Mutating a nanobody against Staphylococcus RecT

The target was the recombinational prophage-associated DNA repair protein RecT, from Staphylococcus.

Target sequence: MANANSFKEQVSKNEVQETNNEKPKGPRQQVSDLLERMAPEIQKALPSHMSAERMARIAMTAISSNPQLLECNPRSLIGALLQASQIGLEPNTALGQAYLIPYYNHKKKEFEAQLQLSYLGLIELATRTGQYKAIYAHEVYKEDEFYYEYGLHKNLVHKPVDDPNGEPVGYYAVYHLQNGGFDFAYWTKNKIELHAGNYSKAVQKGWNSPWKTDFNAMAKKTVLKDLLKYAPKSIEISQAVGSDSKVTEINKQGEIIDITEYGQEALEG

Starting nanobody, numbered sequentially along the chain: DVQLQASGGGSVQAGGSLRLSCVASQNLSDFKVVGWYRQVPGSQRERVALILNGKEEYAGSVEGRFTISRDNAKNSIYLQMNNLKPEDSAVYYCRAQNDGAYWGQGTQVTVSS

Backbone model:
């Protein structure tokens, strides 16, 4: 129901001017025009090596992959695109590194764009540091041989079965550094579920979100984010983790502002 | 553990060609993403080319000049580099990824003017 109203209002407001010679602009052209008008503000927010022109191209590509983004508050869409640009990931491309997800905000009664990082996006950021030899994550099932210990003599052993039954009991992520260092994190499924409930309004309310549609992928991403928080040379990773799953917009000073609020629900595909 | 061994680097004059090879220690067919990165000292590693779900992606600076390929039967990833420029001089690293990501040791490419 709410999905149709914002486009109808936008289109009808655009018909105030004399239209004998011109048709109303479609939502895609309206976003393109907004990006062009906001280019000076966008350029202020971008890293010095990124242009507002490239930002516009990324936005139009993302909209082609998910036209429901046209229903979002345009400033939230630009905010999410700026977050992606600052961490150097292109959302909604075949690389699968990040996605812009339209969420319905029930309190504001409007759609807002949210940046979601994928597991592949985190791997790309780690690749850029040049410090990692391997990074991986796995589900752990009840039938698996699995053992871990923390402390001064960290150890993790996992011998998975080929065709496990049921749902995972836990998840882990591991990194190995080129210099020989390593670390890992293991979270039980219960800990993952508590985390999802504590930090996602959609999960708290039973609404649609990536936690509902692909729990295992979100669980592995969560453990990897936790592991990488304290990993060497992770400034770009820290920025990516800090911006993941937030709603943002750009102010007139070119600053990205976190406007995440209660009442968000992911759009159904 | 997955190990990747890159080879085929060397010195070449501008306009020349080189072919890089990367051999995996495990069955490469299990890997949905394979690719090449390069690094100049003091800079981040940058993506050169990937194969992701059968589709090739290239950095703009090498598009039309470089070609990535894979041969699953030989557990190998290749990068054909044509019309090389001095700006292509770097250490080149291969990458393979399934649920985890693995990187090989580098091979030096030097392009002289």
């Amino acid at each position: 129901m709410a999905n149709a109203n914002s486009f109808k209002e936008q289109v009808s407001k655009n018909e105030v001017q004399e239209t004998n010679n011109e048709k109303p602009k479609g939502p895609r052209q309206q976003v393109s025009d907004l990006l062009e008008r906001m280019a000076p503000e966008i350029q202020k927010a971008l890293p010095s090596h990124m242009s507002a022109e490239r930002m516009a191209r990324i936005a139009m590509t993302a909209i082609s992959s998910n036209p429901q983004l046209l229903e979002c508050n345009p400033r939230s869409l630009i905010g999410a695109l700026l977050q992606a640009s600052q961490i150097g990931l292109e959302p909604n491309t075949a690389l699968g590194q990040a996605y812009l997800i339209p969420y319905y905000n029930h309190k504001k009664k409007e759609f807002e764009a949210q940046l979601q990082l994928s597991y592949l996006g985190l791997i790309e950021l780690a690749t850029r540091t040049g410090q990692y030899k391997a990074i991986y994550a796995h589900e752990v099932y009840k039938e698996d041989e699995f053992y871990y210990e923390y402390g001064l003599h960290k150890n993790l052993v996992h011998k998975p079965v080929d065709d496990p039954n049921g749902e995972p009991v836990g998840y882990y992520a591991v990194y190995h550094l080129q210099n020989g260092g390593f670390d890992f994190a293991y979270w039980t499924k219960n800990k993952i579920e508590l985390h999802a409930g504590n930090y996602s309004k959609a999960v708290q309310k039973g609404w649609n979100s990536p936690w509902k549609t692909d729990f295992n992928a979100m669980a592995k991403k969560t453990v990897l984010k936790d592991l990488l928080k304290y990993a060497p040379k992770s400034i770009e990773i820290s920025q990516a983790v800090g911006s993941d799953s937030k709603v943002t917009e750009i102010n007139k000073q070119g600053e990205i502002i976190d406007i995440t609020e209660y009442g968000q629900e992911a759009l159904e595909g | 553990d997955v190990q990747l061994q890159a080879s085929g680097g060397g010195s070449v004059q501008a306009g020349g060609s080189l072919r890089l090879s990367c051999v995996a220690s495990q069955n490469l067919s299990d890997f949905k993403v394979v690719g090449w990165y390069r690094q100049v000292p003091g800079s981040q590693r940058e993506r050169v080319a990937l194969i992701l779900n059968g589709k090739e992606e290239y950095a703009g600076s090498v598009e039309g000049r470089f070609t990535i390929s894979r041969d699953n039967a030989k557990n190998s990833i290749y990068l054909q580099m044509n019309n090389l420029k001095p700006e292509d001089s770097a250490v080149y690293y291969c990458r393979a990824q399934n649920d985890g990501a693995y990187w090989g040791q580098g091979t030096q490419v030097t392009v002289s003017s």

All structures and binding effects described here came from computation, not from experiment.

The first mutant was Y102H, in the nanobody's CDR3. The original tyrosine lay against A134 and Y136 on a strand of RecT. Y102H ranked lower than the starting design, which remained the parent. The mutant could not be placed on the target with confidence, so its contacts were unknown. Histidine is smaller and more polar than tyrosine and may have covered this patch less well.

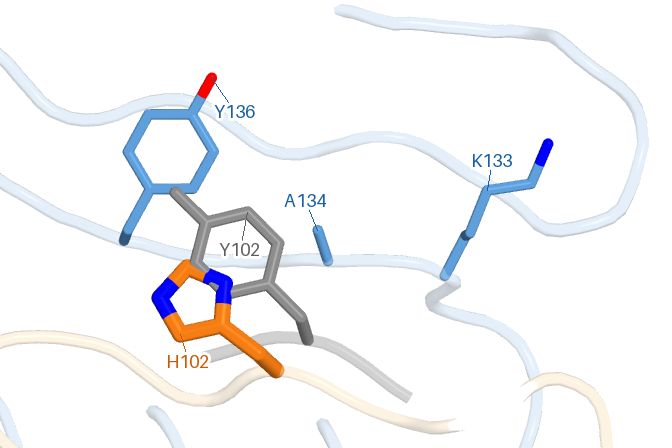
Y102H beside RecT K133, A134 and Y136, with the old side chain in gray, the new one in orange and target residues in blue. The close-ups each come from a single predicted structure, whose polar contacts are dashed; the description keeps to bonds found in a majority of the models.

Y102L replaced the same tyrosine, over target A134 and Y136, with a branched aliphatic side chain. It was a much poorer predicted binder than the parent, again with no reliable binding mode. Together with the histidine result, this suggested that the patch suited a broad aromatic surface, and that hydrophobicity alone was insufficient.

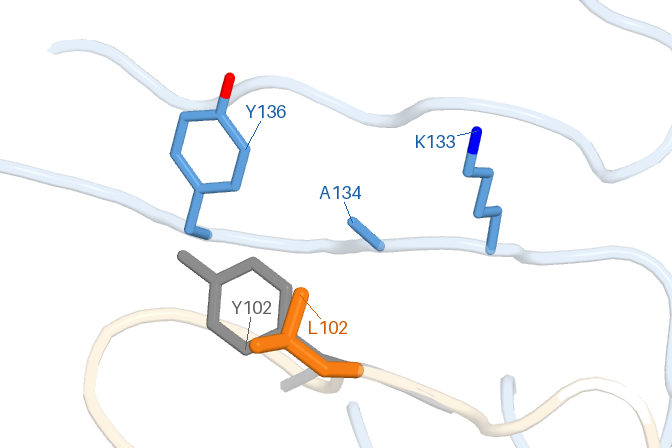
Y102L superimposed on the parent's pose, with RecT K133, A134 and Y136.

D99N/Y102W paired a larger ring at that position with the removal of a negative charge from CDR3. In the parent, the backbone of D99 was hydrogen-bonded to target Y119. The pair was predicted to be beneficial and became the new parent. N99 formed backbone-to-backbone hydrogen bonding with target A137, and its side chain also bonded to that residue's backbone, while W102 kept the contacts with A134 and Y136. Elsewhere, nanobody R47 gained a salt bridge to target E90, nanobody Y37 lost its packing against T127, and nanobody W103 lost its packing against I123 and Y132. Closer pairing with the RecT strand was a plausible explanation, but this mutant alone could not separate the two mutations.

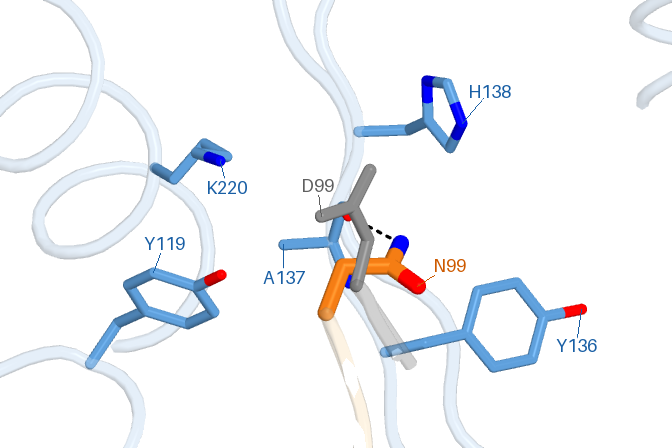
D99N among RecT Y119, Y136, A137, H138 and K220.

Q97V/G100Y made CDR3 more hydrophobic. Q97 had rested against target L120, and G100 had only grazed I123, I135 and Y136. The double mutant ranked far lower than the parent and gave no trustworthy model of the complex. A tyrosine may have been too large for the space around the glycine, although losing the glutamine could also have mattered.

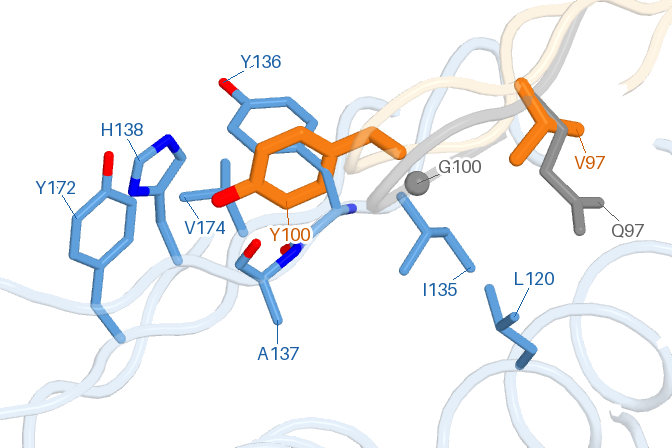
Q97V/G100Y superimposed on the parent's pose, with RecT residues including L120, I135, Y136 and A137.

L50G removed a CDR2 side chain that touched L95, in a loop of RecT. This mutation was expected to enhance affinity and was carried forward. The glycine made no persistent contact with the target, but nanobody Q97 gained a hydrogen bond to the backbone of target L95, while nanobody Y37 lost its hydrogen bond to E124. Removing the leucine may have let the target loop settle closer to CDR3. A side chain can touch the target and still stand in the way of a better arrangement.

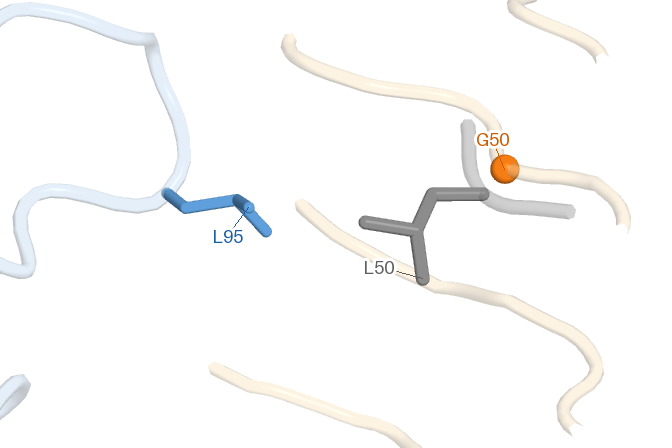
L50G next to RecT L95.

A101I enlarged a CDR3 residue whose contact in the parent was backbone hydrogen bonding with target I135. The mutant was a much better predicted binder and took over as parent. Isoleucine preserved the backbone pairing and added packing against I123 and E124 on a RecT helix. It probably filled space that alanine had left empty between helix and strand. Its β-branched side chain also favors an extended backbone, which would suit strand pairing.

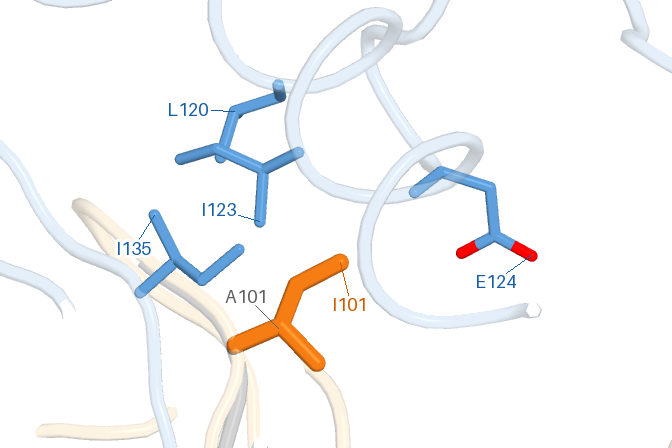
A101I with RecT L120, I123, E124 and I135.

I101W put a still larger residue in place of the isoleucine that contacted target I123, E124 and I135. It was predicted to be strongly deleterious, and no dependable pose emerged. With isoleucine ranking well above both alanine and tryptophan, the likeliest reading was a hydrophobic space of limited size that could not hold a rigid indole ring.

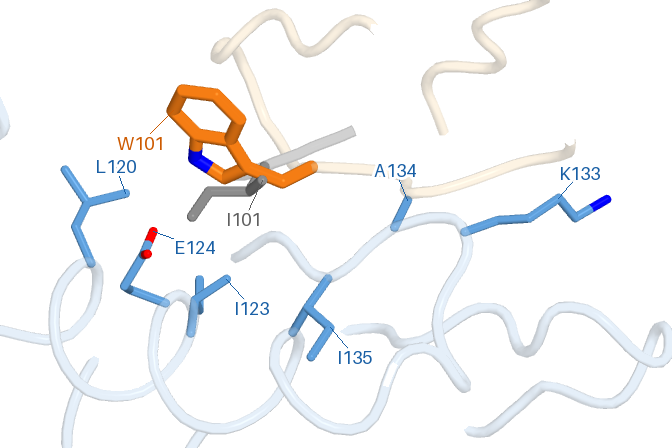
I101W superimposed on the parent's pose, with RecT L120, I123, E124, K133, A134 and I135.

N99D restored the original aspartate where the parent's asparagine was hydrogen-bonded to target A137. The reversion was expected to reduce affinity. The bonds to A137 disappeared, and the earlier backbone bond to target Y119 returned. The two side chains are nearly the same shape, but asparagine is neutral and can donate a hydrogen bond to a backbone carbonyl, which a charged aspartate cannot. This supported a contribution from N99 itself, while leaving that of W102 unresolved.

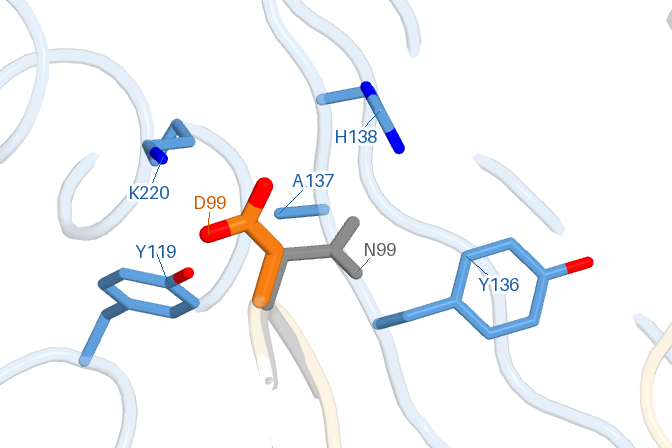
N99D among RecT Y119, Y136, A137, H138 and K220.

G100S added a small side chain to the CDR3 glycine, which brushed target L120, I123, I135 and Y136. It ranked far lower than the parent. Serine made only faint contact with L120 and Y136, and both of its neighbors lost their hold on the RecT strand: N99 no longer bonded to A137, nor I101 to I135. Glycine probably allowed a close approach or a backbone conformation that even serine could not match.

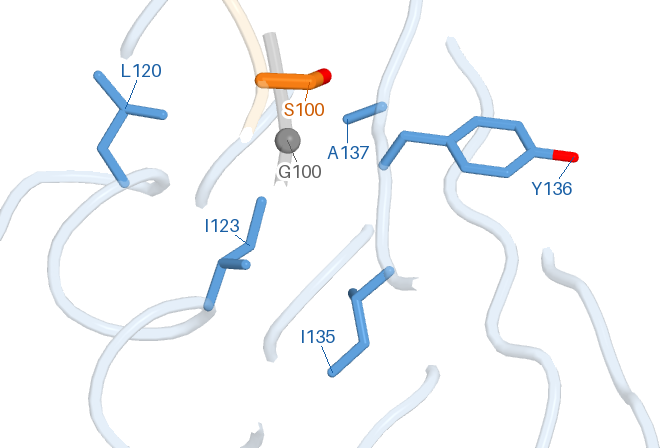
G100S with RecT L120, I123, I135, Y136 and A137.

N99P/W102Y changed both the asparagine bonded to target A137 and the tryptophan lying on A134 and Y136. The combination was expected to reduce affinity sharply, and its position on RecT was uncertain. Proline has neither a backbone NH nor a side-chain amide to offer A137, and tyrosine had occupied position 102 in the starting complex. That made proline the more likely cause, though the two mutations were not tested separately in this parent.

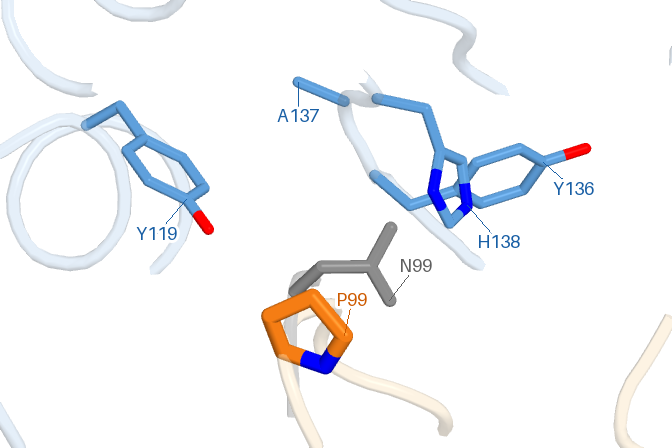
N99P with RecT Y119, Y136, A137 and H138.

V33I lengthened a CDR1 side chain that only just reached target A94 and L95. It was predicted to be roughly neutral, and the parent kept its valine. The isoleucine did pack against target L95, but the added contact brought no clear benefit, for reasons the contacts did not reveal.

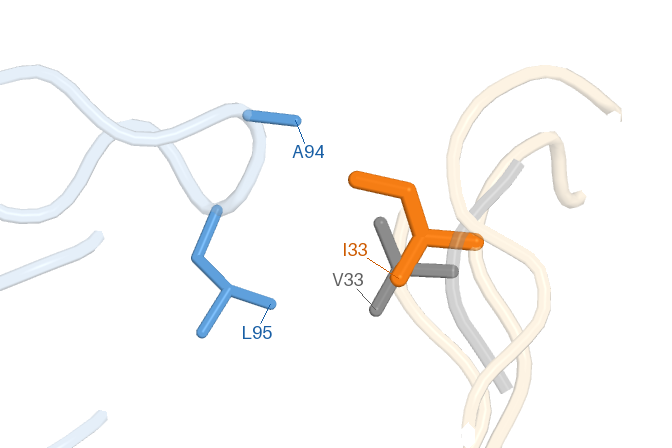
V33I next to RecT A94 and L95.

R95E reversed the charge of the nanobody's R95, a CDR3 residue that formed a salt bridge with target E124. The mutant was a much poorer predicted binder. The new glutamate sat close to E124, which most likely turned an attraction into a repulsion. An unfavorable pairing between nanobody R47 and target R54 also disappeared, but evidently did not compensate.

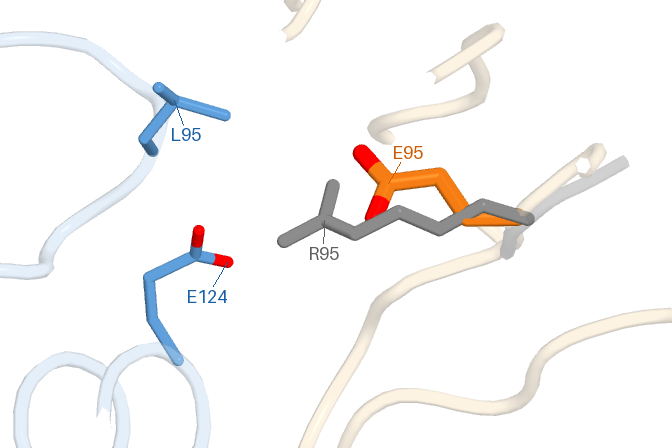
R95E near RecT L95 and E124.

G100P substituted the most constrained residue for the flexible glycine beside target L120, I123, I135 and Y136. It was predicted to be highly deleterious and could not be positioned reliably on the target. Proline adds bulk and restricts the backbone, so the result agreed with the inference from serine that this part of CDR3 needed glycine's small size or freedom.

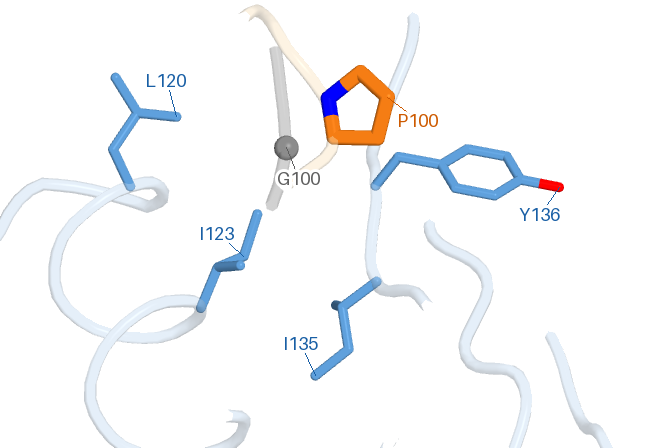
G100P with RecT L120, I123, I135 and Y136.

L52R introduced a positive charge in CDR2, where the leucine packed against target A94 and L95. It ranked far below the parent. Arginine still touched A94 but lost target L95. Nanobody E46 also lost its contact with target H49, and nanobody R47 was no longer close to target R54. A long, charged side chain was probably a poor match for this nonpolar patch.

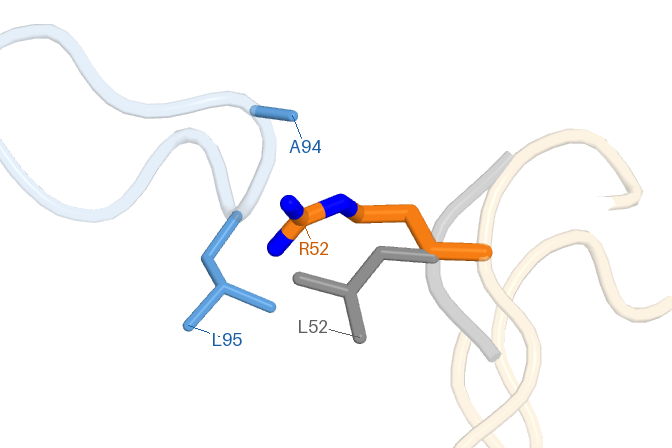
L52R next to RecT A94 and L95.

The best design overall was L50G/D99N/A101I/Y102W. It ranked far higher than the starting nanobody, and its interface was predicted with confidence.

Final sequence: DVQLQASGGGSVQAGGSLRLSCVASQNLSDFKVVGWYRQVPGSQRERVAGILNGKEEYAGSVEGRFTISRDNAKNSIYLQMNNLKPEDSAVYYCRAQNNGIWWGQGTQVTVSS

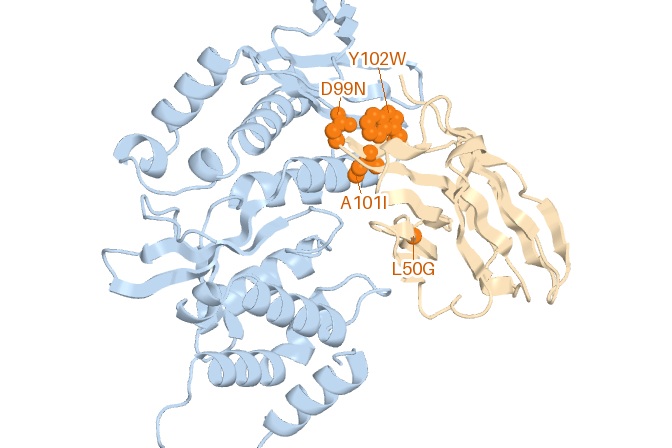
The final complex, with RecT in pale blue, the nanobody in pale orange and the side chains that differ from the start as orange spheres.

Against this surface of RecT, the predictions favored a binder that paired its backbone with the target strand: nanobody N99 with A137, I101 with I135, and framework W103 with K133. Along that stretch they preferred a neutral amide at 99, glycine at 100, a medium-sized branched hydrophobe at 101 to meet target I123 and E124, and a large aromatic at 102 over target A134 and Y136. They also favored keeping nanobody R95 opposite target E124, and at the target's A94 and L95 loop, a hydrophobic leucine at nanobody position 52 with glycine at 50. Nanobody Q97 bonding to that loop, W103 packing on target T127 and Q44 bonding to target E236 were also part of the modelled interface, though none was tested alone. The changes to avoid, by these predictions, were aspartate and probably proline at 99, serine or proline at 100, tryptophan at 101, histidine or leucine at 102, a negative charge at 95 and arginine at 52.